The target was an excisionase family DNA-binding protein from Microbacteriaceae, possibly a single domain of it. Its site lay mainly along the C-terminal helix, where arginines are interspersed with hydrophobic residues, and extended to a nearby loop.

Target sequence: MAGTALLTGSQIVDEVVQLEASHLVSEAHDRQVGSVTMTLDDGTEVLLQKNLARFIVNLVESIAADGTLTTTSLPEELSTTVAAQVIGVSRPTLMKMIARKELPTKKVGSHTRLMRSDVLELRAHRQGARVKAVEDLRRAGDAFD

Starting binder, an 83-residue helical minibinder: NKKKKKKKKMKKKLKKQYLKLLAALEELEEEMDEEDEEDEEKKAKNAEKVQKVGDKFLKKLSKIDPKLAKRIKKAVKDFLELL

Backbone model:
């Protein structure tokens, strides 16, 4: 379990690490990092593949900007427990939403599984809908001024 | 002028009820970010409060300004459907 975030996590980054990240970003100026190489303890150099290198560069830039690293490590298929955490509802509430067919599911054996993409889409939709409903009520309040 | 002044005065009397409804909805919105199963009863109770305050307010408002009442009813309904 060490070092792997299973859901969404935020970490406060050590001030020294943030300063080092800021220094790299400042030295790069308007240039882009072309590659990332790691040196192993026996002196062997490993060139990171492009997607991993880009991810690491983006992390460094995020650390430089605000000193906070937010990561999400979600498998492609989620349990109902994890899906509920991602959406921000209780597991019983998620089961009600599934019963109302608000979220597609599939069975793997006796277990209900949900696709990560469907869960994230529902989360975004519900967050937007909540904000809009409150804003609509606040705007209607102009009539009482 | 008399009709317009009377409608404005009646809306002013309802402002307090509108603010009560808004506060109840905002309180419920804050509770929806909580993941604790023990808070399900609290959410249900607060949703009932929003519905009750809303129904009482909208019954009165619809007699004075039905277009505004319809707007407010829709906003409250859209929120409650997310529970």
């Amino acid at each position: 379990m060490a070092g792997t975030a299973l859901l969404t996590g935020s970490q406060i980054v050590d001030e020294v690490v943030q300063l080092e990240a800021s220094h790299l970003v400042s030295e790069a100026h308007d240039r882009q990092v072309g590659s990332v190489t790691m040196t192993l303890d026996d002196g062997t150099e490993v060139l990171l593949q492009k997607n991993l290198a880009r991810f690491i560069v983006n992390l460094v830039e995020s650390i430089a900007a605000d000193g906070t690293l937010t990561t999400t490590s979600l498998p492609e298929e989620l349990s109902t427990t994890v899906a509920a955490q991602v959406i921000g509802v209780s597991r019983p509430t998620l089961m009600k939403m599934i019963a109302r067919k608000e979220l597609p599911t599939k069975k793997v054996g006796s277990h209900t599984r949900l696709m990560r993409s469907d869960v994230l889409e529902l989360r975004a939709h519900r967050q937007g809908a909540r904000v809009k409903a409150v804003e609509d009520l606040r705007r209607a309040g102009d009539a009482f001024d | 002028n008399k009709k317009k002044k009377k409608k404005k005065k009646m809306k002013k009397k309802l402002k307090k009820q509108y603010l009560k409804l808004l506060a109840a909805l905002e309180e419920l919105e804050e509770e929806m970010d909580e993941e604790d199963e023990e808070d399900e009863e609290k959410k249900a109770k607060n949703a009932e409060k929003v519905q009750k305050v809303g129904d009482k307010f909208l019954k009165k408002l619809s007699k004075i300004d039905p277009k505004l009442a319809k707007r407010i009813k829709k906003a409250v309904k859209d929120f409650l459907e997310l529970l």

All structures and changes in binding described here were computed, and none was measured. In the starting model, the binder's three helices gathered mostly hydrophobic side chains around target Leu137 and Phe144, while acidic residues on its first helix paired with target Arg130 and Arg138. Each mutant was made from, and compared with, the parent sequence, meaning the best design up to that point.

The first mutation was Tyr18→Leu, in the binder's first helix. The tyrosine lay against target Leu137, Gly141 and Phe144 and hydrogen-bonded to the Leu137 backbone. With this mutation, the binder was predicted to bind far worse, and it was discarded. The mutant could not be placed reliably on the target. Leucine is hydrophobic but has neither a flat ring nor a side-chain hydrogen-bond donor, so one or both probably mattered.

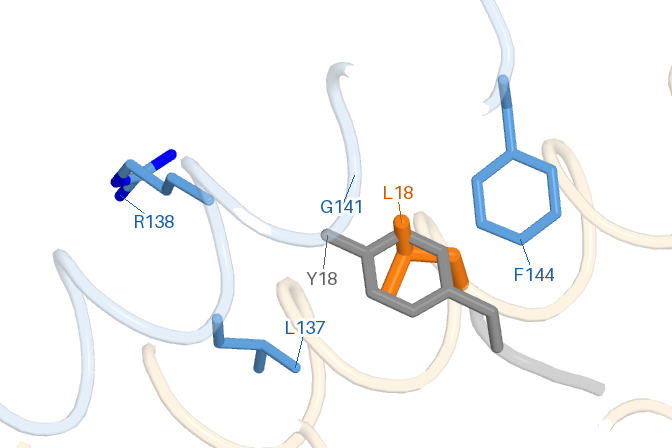
Tyr18→Leu, with the old side chain in gray, the new one in orange, and target Leu137, Arg138, Gly141 and Phe144 in blue. Throughout, dashed lines are the polar contacts of just the one model drawn; the text counts only contacts that most of the models share.

Lys11→Arg changed a first-helix residue that rested on target Phe144. For this mutant, predicted binding stayed about the same, and lysine was kept. The arginine instead hydrogen-bonded to the backbone of target Ala143, perhaps trading one peripheral contact for another of similar worth.

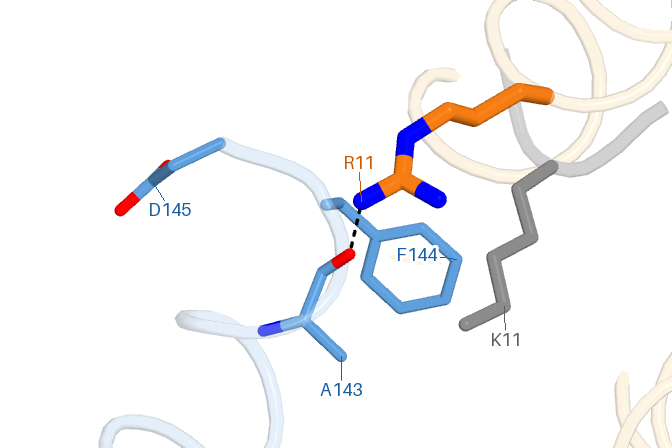
Lys11→Arg near target Ala143, Phe144 and Asp145, with the old binder laid onto the new pose.

Phe57→Tyr added a hydroxyl to a second-helix ring that also touched target Phe144. The computed change in binding was a decrease, so phenylalanine stayed. No dependable model of the complex emerged, leaving the new contacts unknown. A polar hydroxyl may have been hard to accommodate among the hydrophobic groups around Phe144.

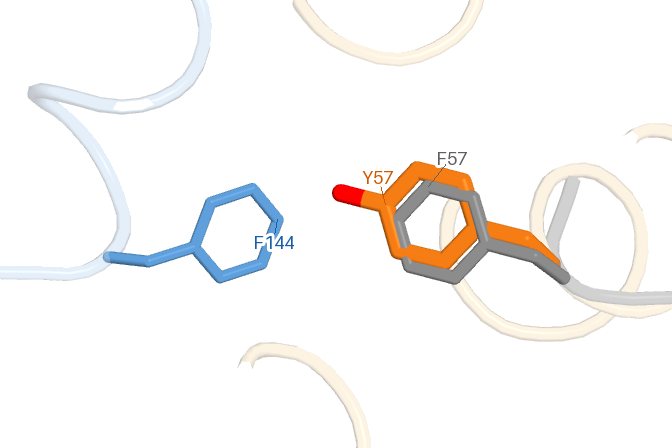
Phe57→Tyr beside target Phe144, with the mutant laid onto the earlier design's pose.

Leu82→Ala shortened a side chain near the end of the third helix. The leucine contacted target Arg126, Ala129 and Arg130, and its backbone hydrogen-bonded to Arg126. Against the parent sequence, this mutant ranked higher for predicted binding and became the new parent. Ala82 still touched both arginines, with its backbone now bonded to Arg130. Elsewhere, binder Lys15 gained a salt bridge to target Asp145 and binder Lys43 a hydrogen bond to the target's Gly88 backbone, while binder Glu29 lost contact with target Val134. The smaller residue may have let the whole binder settle more favorably.

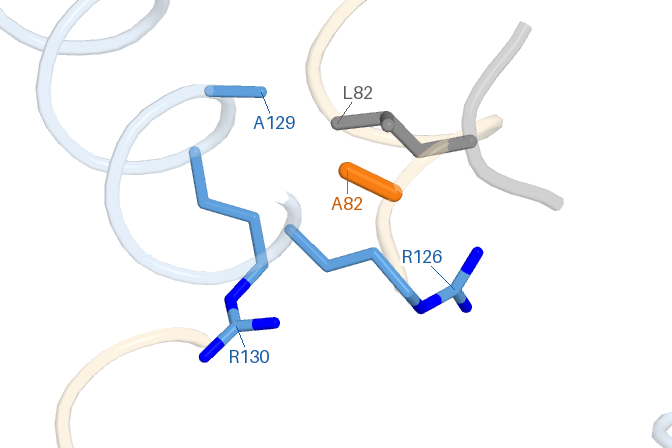
Leu82→Ala with target Arg126, Ala129 and Arg130.

Glu26→Asp removed one methylene from the first-helix acid that formed a salt bridge with target Arg138. Once it was in the sequence, expected affinity was far lower, and the mutation was dropped. Asp26 kept the bridge, but binder Leu22 lost contact with Arg138, and binder Glu29 lost both its packing and its salt bridge with target Arg130. Holding the charge pair with a shorter side chain plausibly pulled neighboring contacts out of alignment.

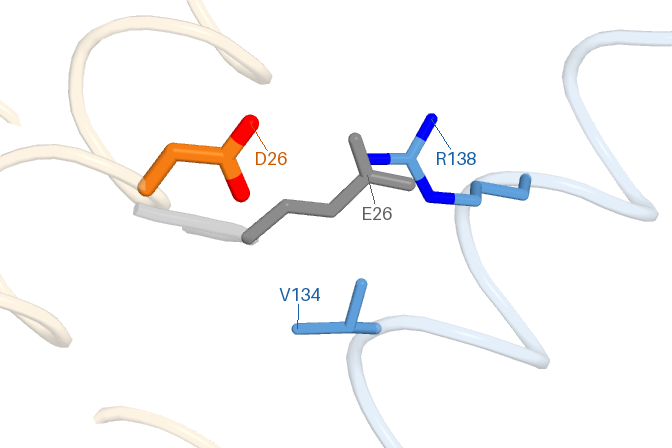
Glu26→Asp with target Val134 and Arg138.

Glu40→His altered a second-helix residue that, in the parent sequence, leaned on Ser90 in the target's loop. With histidine there, the binder was predicted to bind better, and the mutation was carried forward alongside Ala82. His40 lay against target Val89 and Ser90 and hydrogen-bonded to the Val89 backbone. Closer packing on the loop, or removal of a negative charge near its backbone carbonyls, could have accounted for the gain.

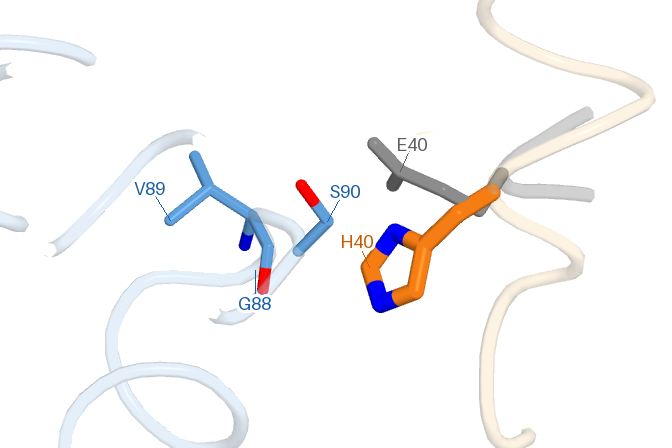
Glu40→His beside target Gly88, Val89 and Ser90.

Phe79→Met replaced a third-helix ring that covered target Arg130, Ala133 and Val134. Modelled binding deteriorated, and the parent sequence stood. Met79 reached Arg130 and Val134 but not Ala133. The backbone of binder Leu83 gained a hydrogen bond to target Arg126, but the binder lost the Glu29 salt bridge to target Arg130, the His40 contact with target Ser90, and a hydrogen bond that Tyr18 had by then formed to the target's Arg138 backbone. The broad, rigid ring probably seated the binder better than a flexible chain could.

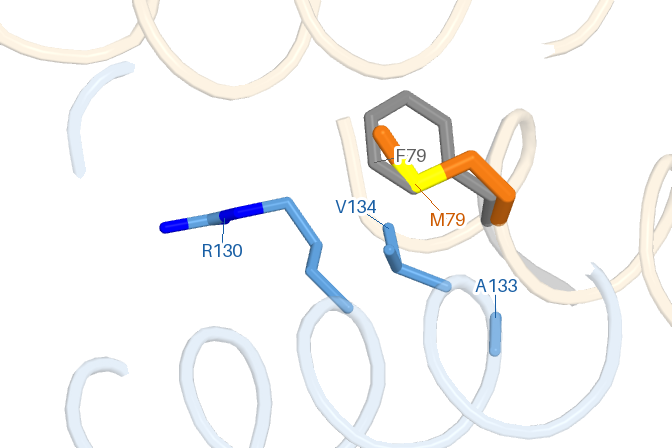
Phe79→Met with target Arg130, Ala133 and Val134.

Glu38→Tyr fell in a binder loop, where the glutamate had no lasting contact with the target. The predicted change in binding was negligible, and the mutation was not kept. Tyr38 touched target Gln85, while binder Leu25 came away from target Leu137, so a gain at the edge may have been offset nearer the center.

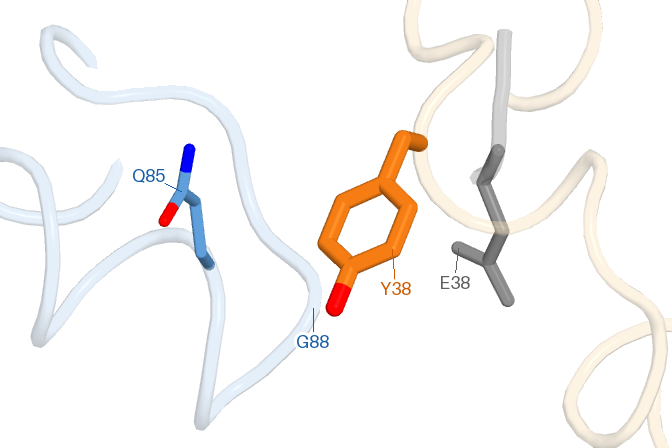
Glu38→Tyr near target Gln85 and Gly88.

Tyr18→His changed the ring lying on target Leu137, Gly141 and Phe144, which in this parent hydrogen-bonded to the backbones of Leu137, Arg138 and Gly141. The mutant ranked about level with the parent sequence for predicted binding, and tyrosine remained. His18 preserved the packing and the bonds to Leu137 and Gly141, while target Phe144 gained binder Leu14 as a neighbor and lost binder Ile72. Unlike leucine, histidine offers a flat ring with a hydrogen-bond donor, which seemed to be enough.

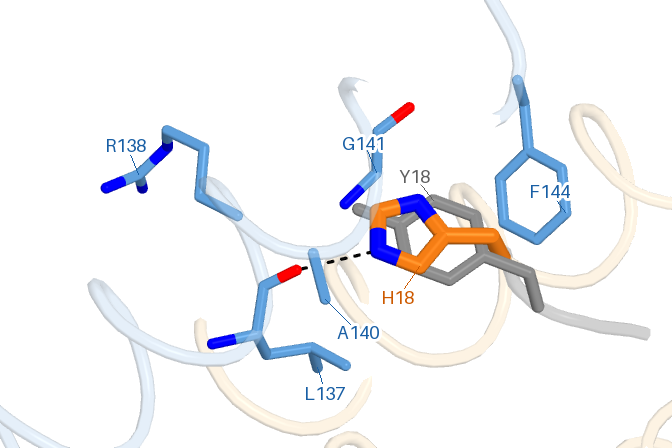
Tyr18→His with target Leu137, Arg138, Ala140, Gly141 and Phe144.

Arg71→Gln removed a positive charge from the third helix, where the arginine touched target Ala140. With glutamine in place, computed affinity was essentially unchanged, and the parent sequence was retained. Gln71 made no persistent contact with the target, suggesting that the arginine's contact was worth little.

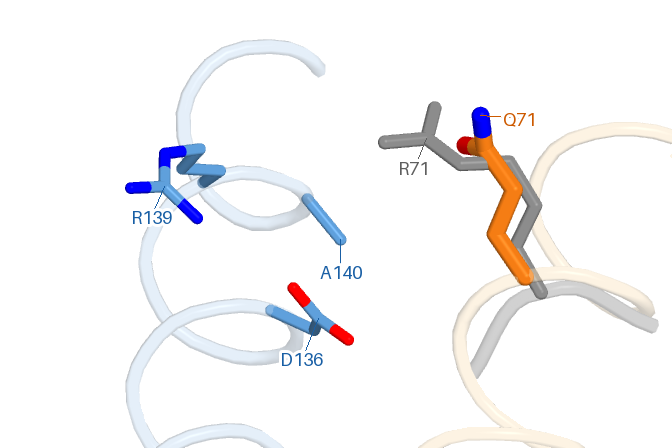
Arg71→Gln near target Asp136, Arg139 and Ala140.

Glu81→Asp shortened a third-helix residue whose backbone hydrogen-bonded to target Arg126. This binder was predicted to bind about equally well, and glutamate stayed. Asp81 made the same bond, as might be expected of a main-chain interaction. Binder Leu25 lost its contact with target Leu137 at no evident cost.

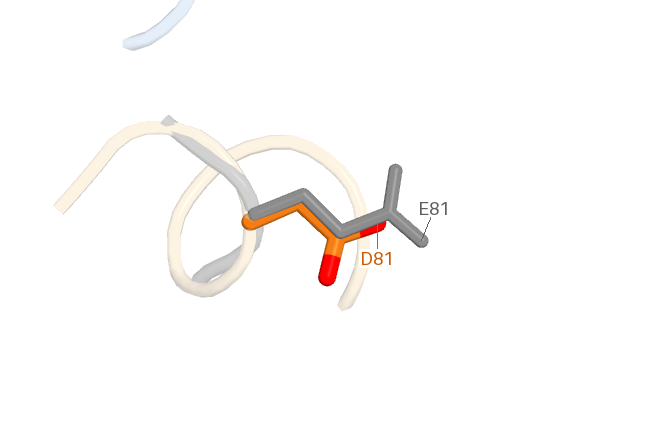
Glu81→Asp, with no target residue close enough to be drawn.

Tyr18→Arg put a long, charged side chain in place of the ring that met target Leu137, Gly141 and Phe144 and bonded to the helix backbone. Predicted binding deteriorated sharply, and the mutant was rejected. It had no trustworthy bound arrangement to inspect. Arginine can donate hydrogen bonds, so donors alone appeared insufficient; its flexibility and charge probably suited this hydrophobic patch poorly.

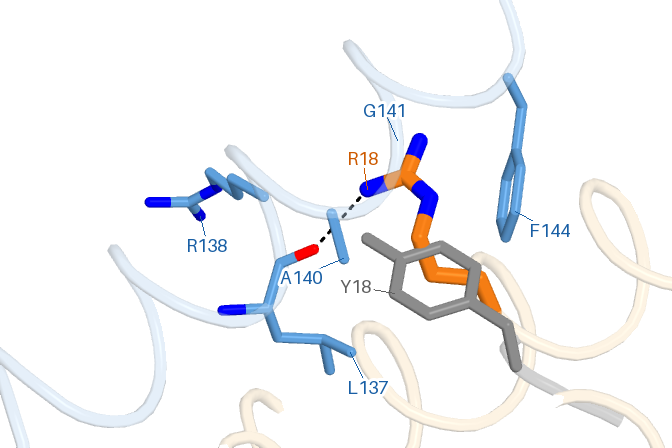
Tyr18→Arg with target Leu137, Arg138, Ala140, Gly141 and Phe144.

Met32→Leu exchanged hydrophobic residues late in the first helix, where methionine rested against target Arg130. The calculation gave no appreciable change in binding, and methionine was kept. Leu32 made the same contact, so either side chain seemed able to cover the arginine's nonpolar stem.

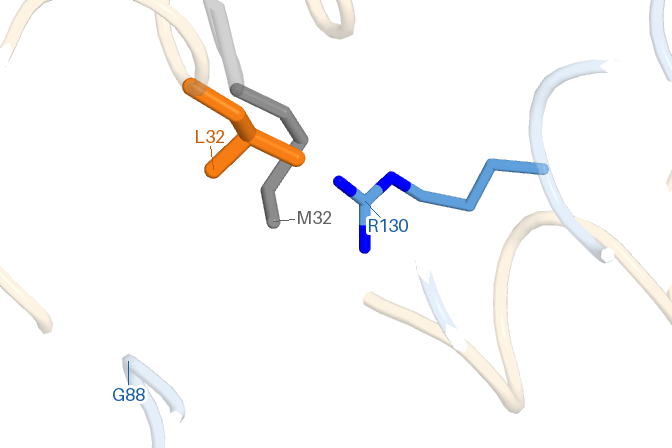
Met32→Leu near target Gly88 and Arg130.

His40→Met replaced the histidine that touched target Val89 and Ser90 and bonded to the Val89 backbone. Compared with the parent sequence, the mutant ranked about equally for predicted binding, and histidine stayed. Met40 lay against target Gly88 and Val89 without a hydrogen bond. The earlier gain over glutamate therefore more likely came from contact with Val89 or loss of the charge, features both replacements shared.

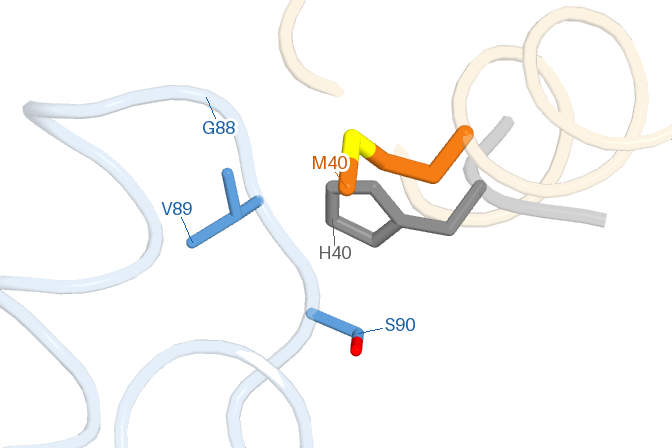
His40→Met beside target Gly88, Val89 and Ser90.

Arg71→Leu placed a hydrophobic residue where the binder's arginine met target Ala140. Once leucine was in the sequence, expected affinity was much the same, and the mutation was not adopted. Leu71 had no stable target contact, and binder Tyr18 lost its bond to the target's Arg138 backbone. As with glutamine, position 71 appeared to contribute little.

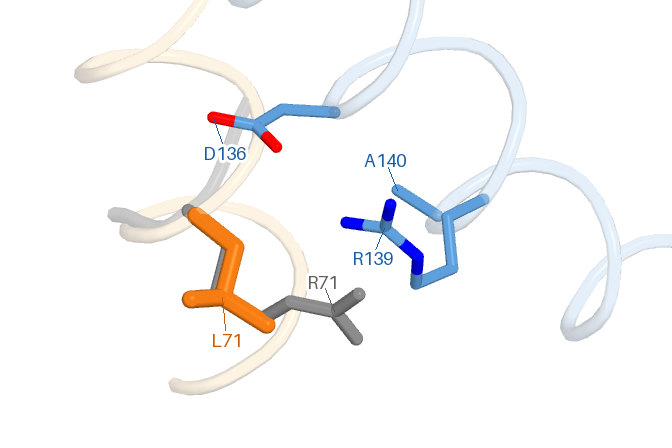
Arg71→Leu near target Asp136, Arg139 and Ala140.

Glu38→Phe introduced a nonpolar ring at the binder loop position where glutamate had no regular partner on the target. The mutant was predicted to bind about as well as the parent sequence, which was retained. Phe38 found no consistent partner either. Together with the tyrosine mutant, this suggested a position too peripheral to matter much.

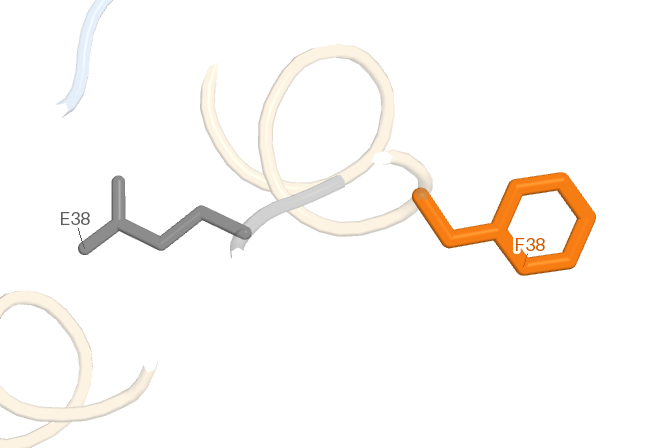
Glu38→Phe, with the old binder laid onto the new pose and no target residue close enough to be drawn.

The best design overall carried Leu82→Ala and Glu40→His. It ranked far above the starting binder for predicted binding, and its interface was modelled with confidence.

Final sequence: NKKKKKKKKMKKKLKKQYLKLLAALEELEEEMDEEDEEDHEKKAKNAEKVQKVGDKFLKKLSKIDPKLAKRIKKAVKDFLEAL

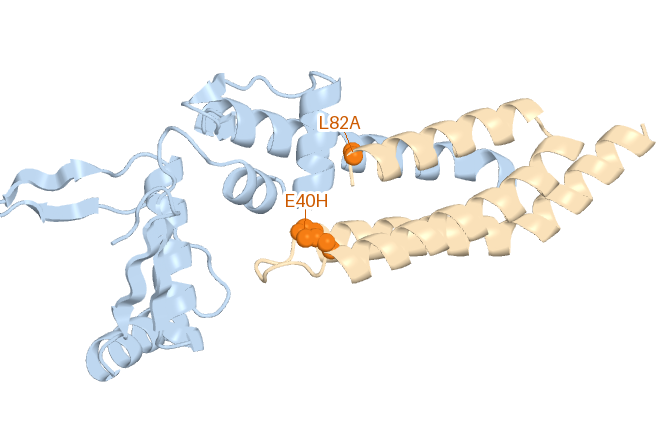
The whole final complex, with the target in pale blue, the binder in pale orange, and the side chains changed by Leu82→Ala and Glu40→His as orange spheres.

Taken together, the predictions favored a binder that enclosed target Leu137 and Phe144 in hydrophobic side chains and paired acids with target Arg130 and Arg138. Binder position 18 did best with a flat ring able to donate a hydrogen bond, either tyrosine or histidine. Phenylalanine was preferred at 57, against target Phe144, and at 79, across target Arg130, Ala133 and Val134, while position 26 appeared to need the full reach of glutamate. Small alanine was favored over leucine at 82, and histidine or methionine over glutamate at 40, facing the target's loop.

Binder positions 11, 32, 38, 71 and 81 tolerated the replacements tried without benefiting from them. The changes to avoid, according to the predictions, were leucine or arginine at 18, an added hydroxyl at 57, flexible methionine at 79, and a shorter acid at 26, even with its salt bridge intact.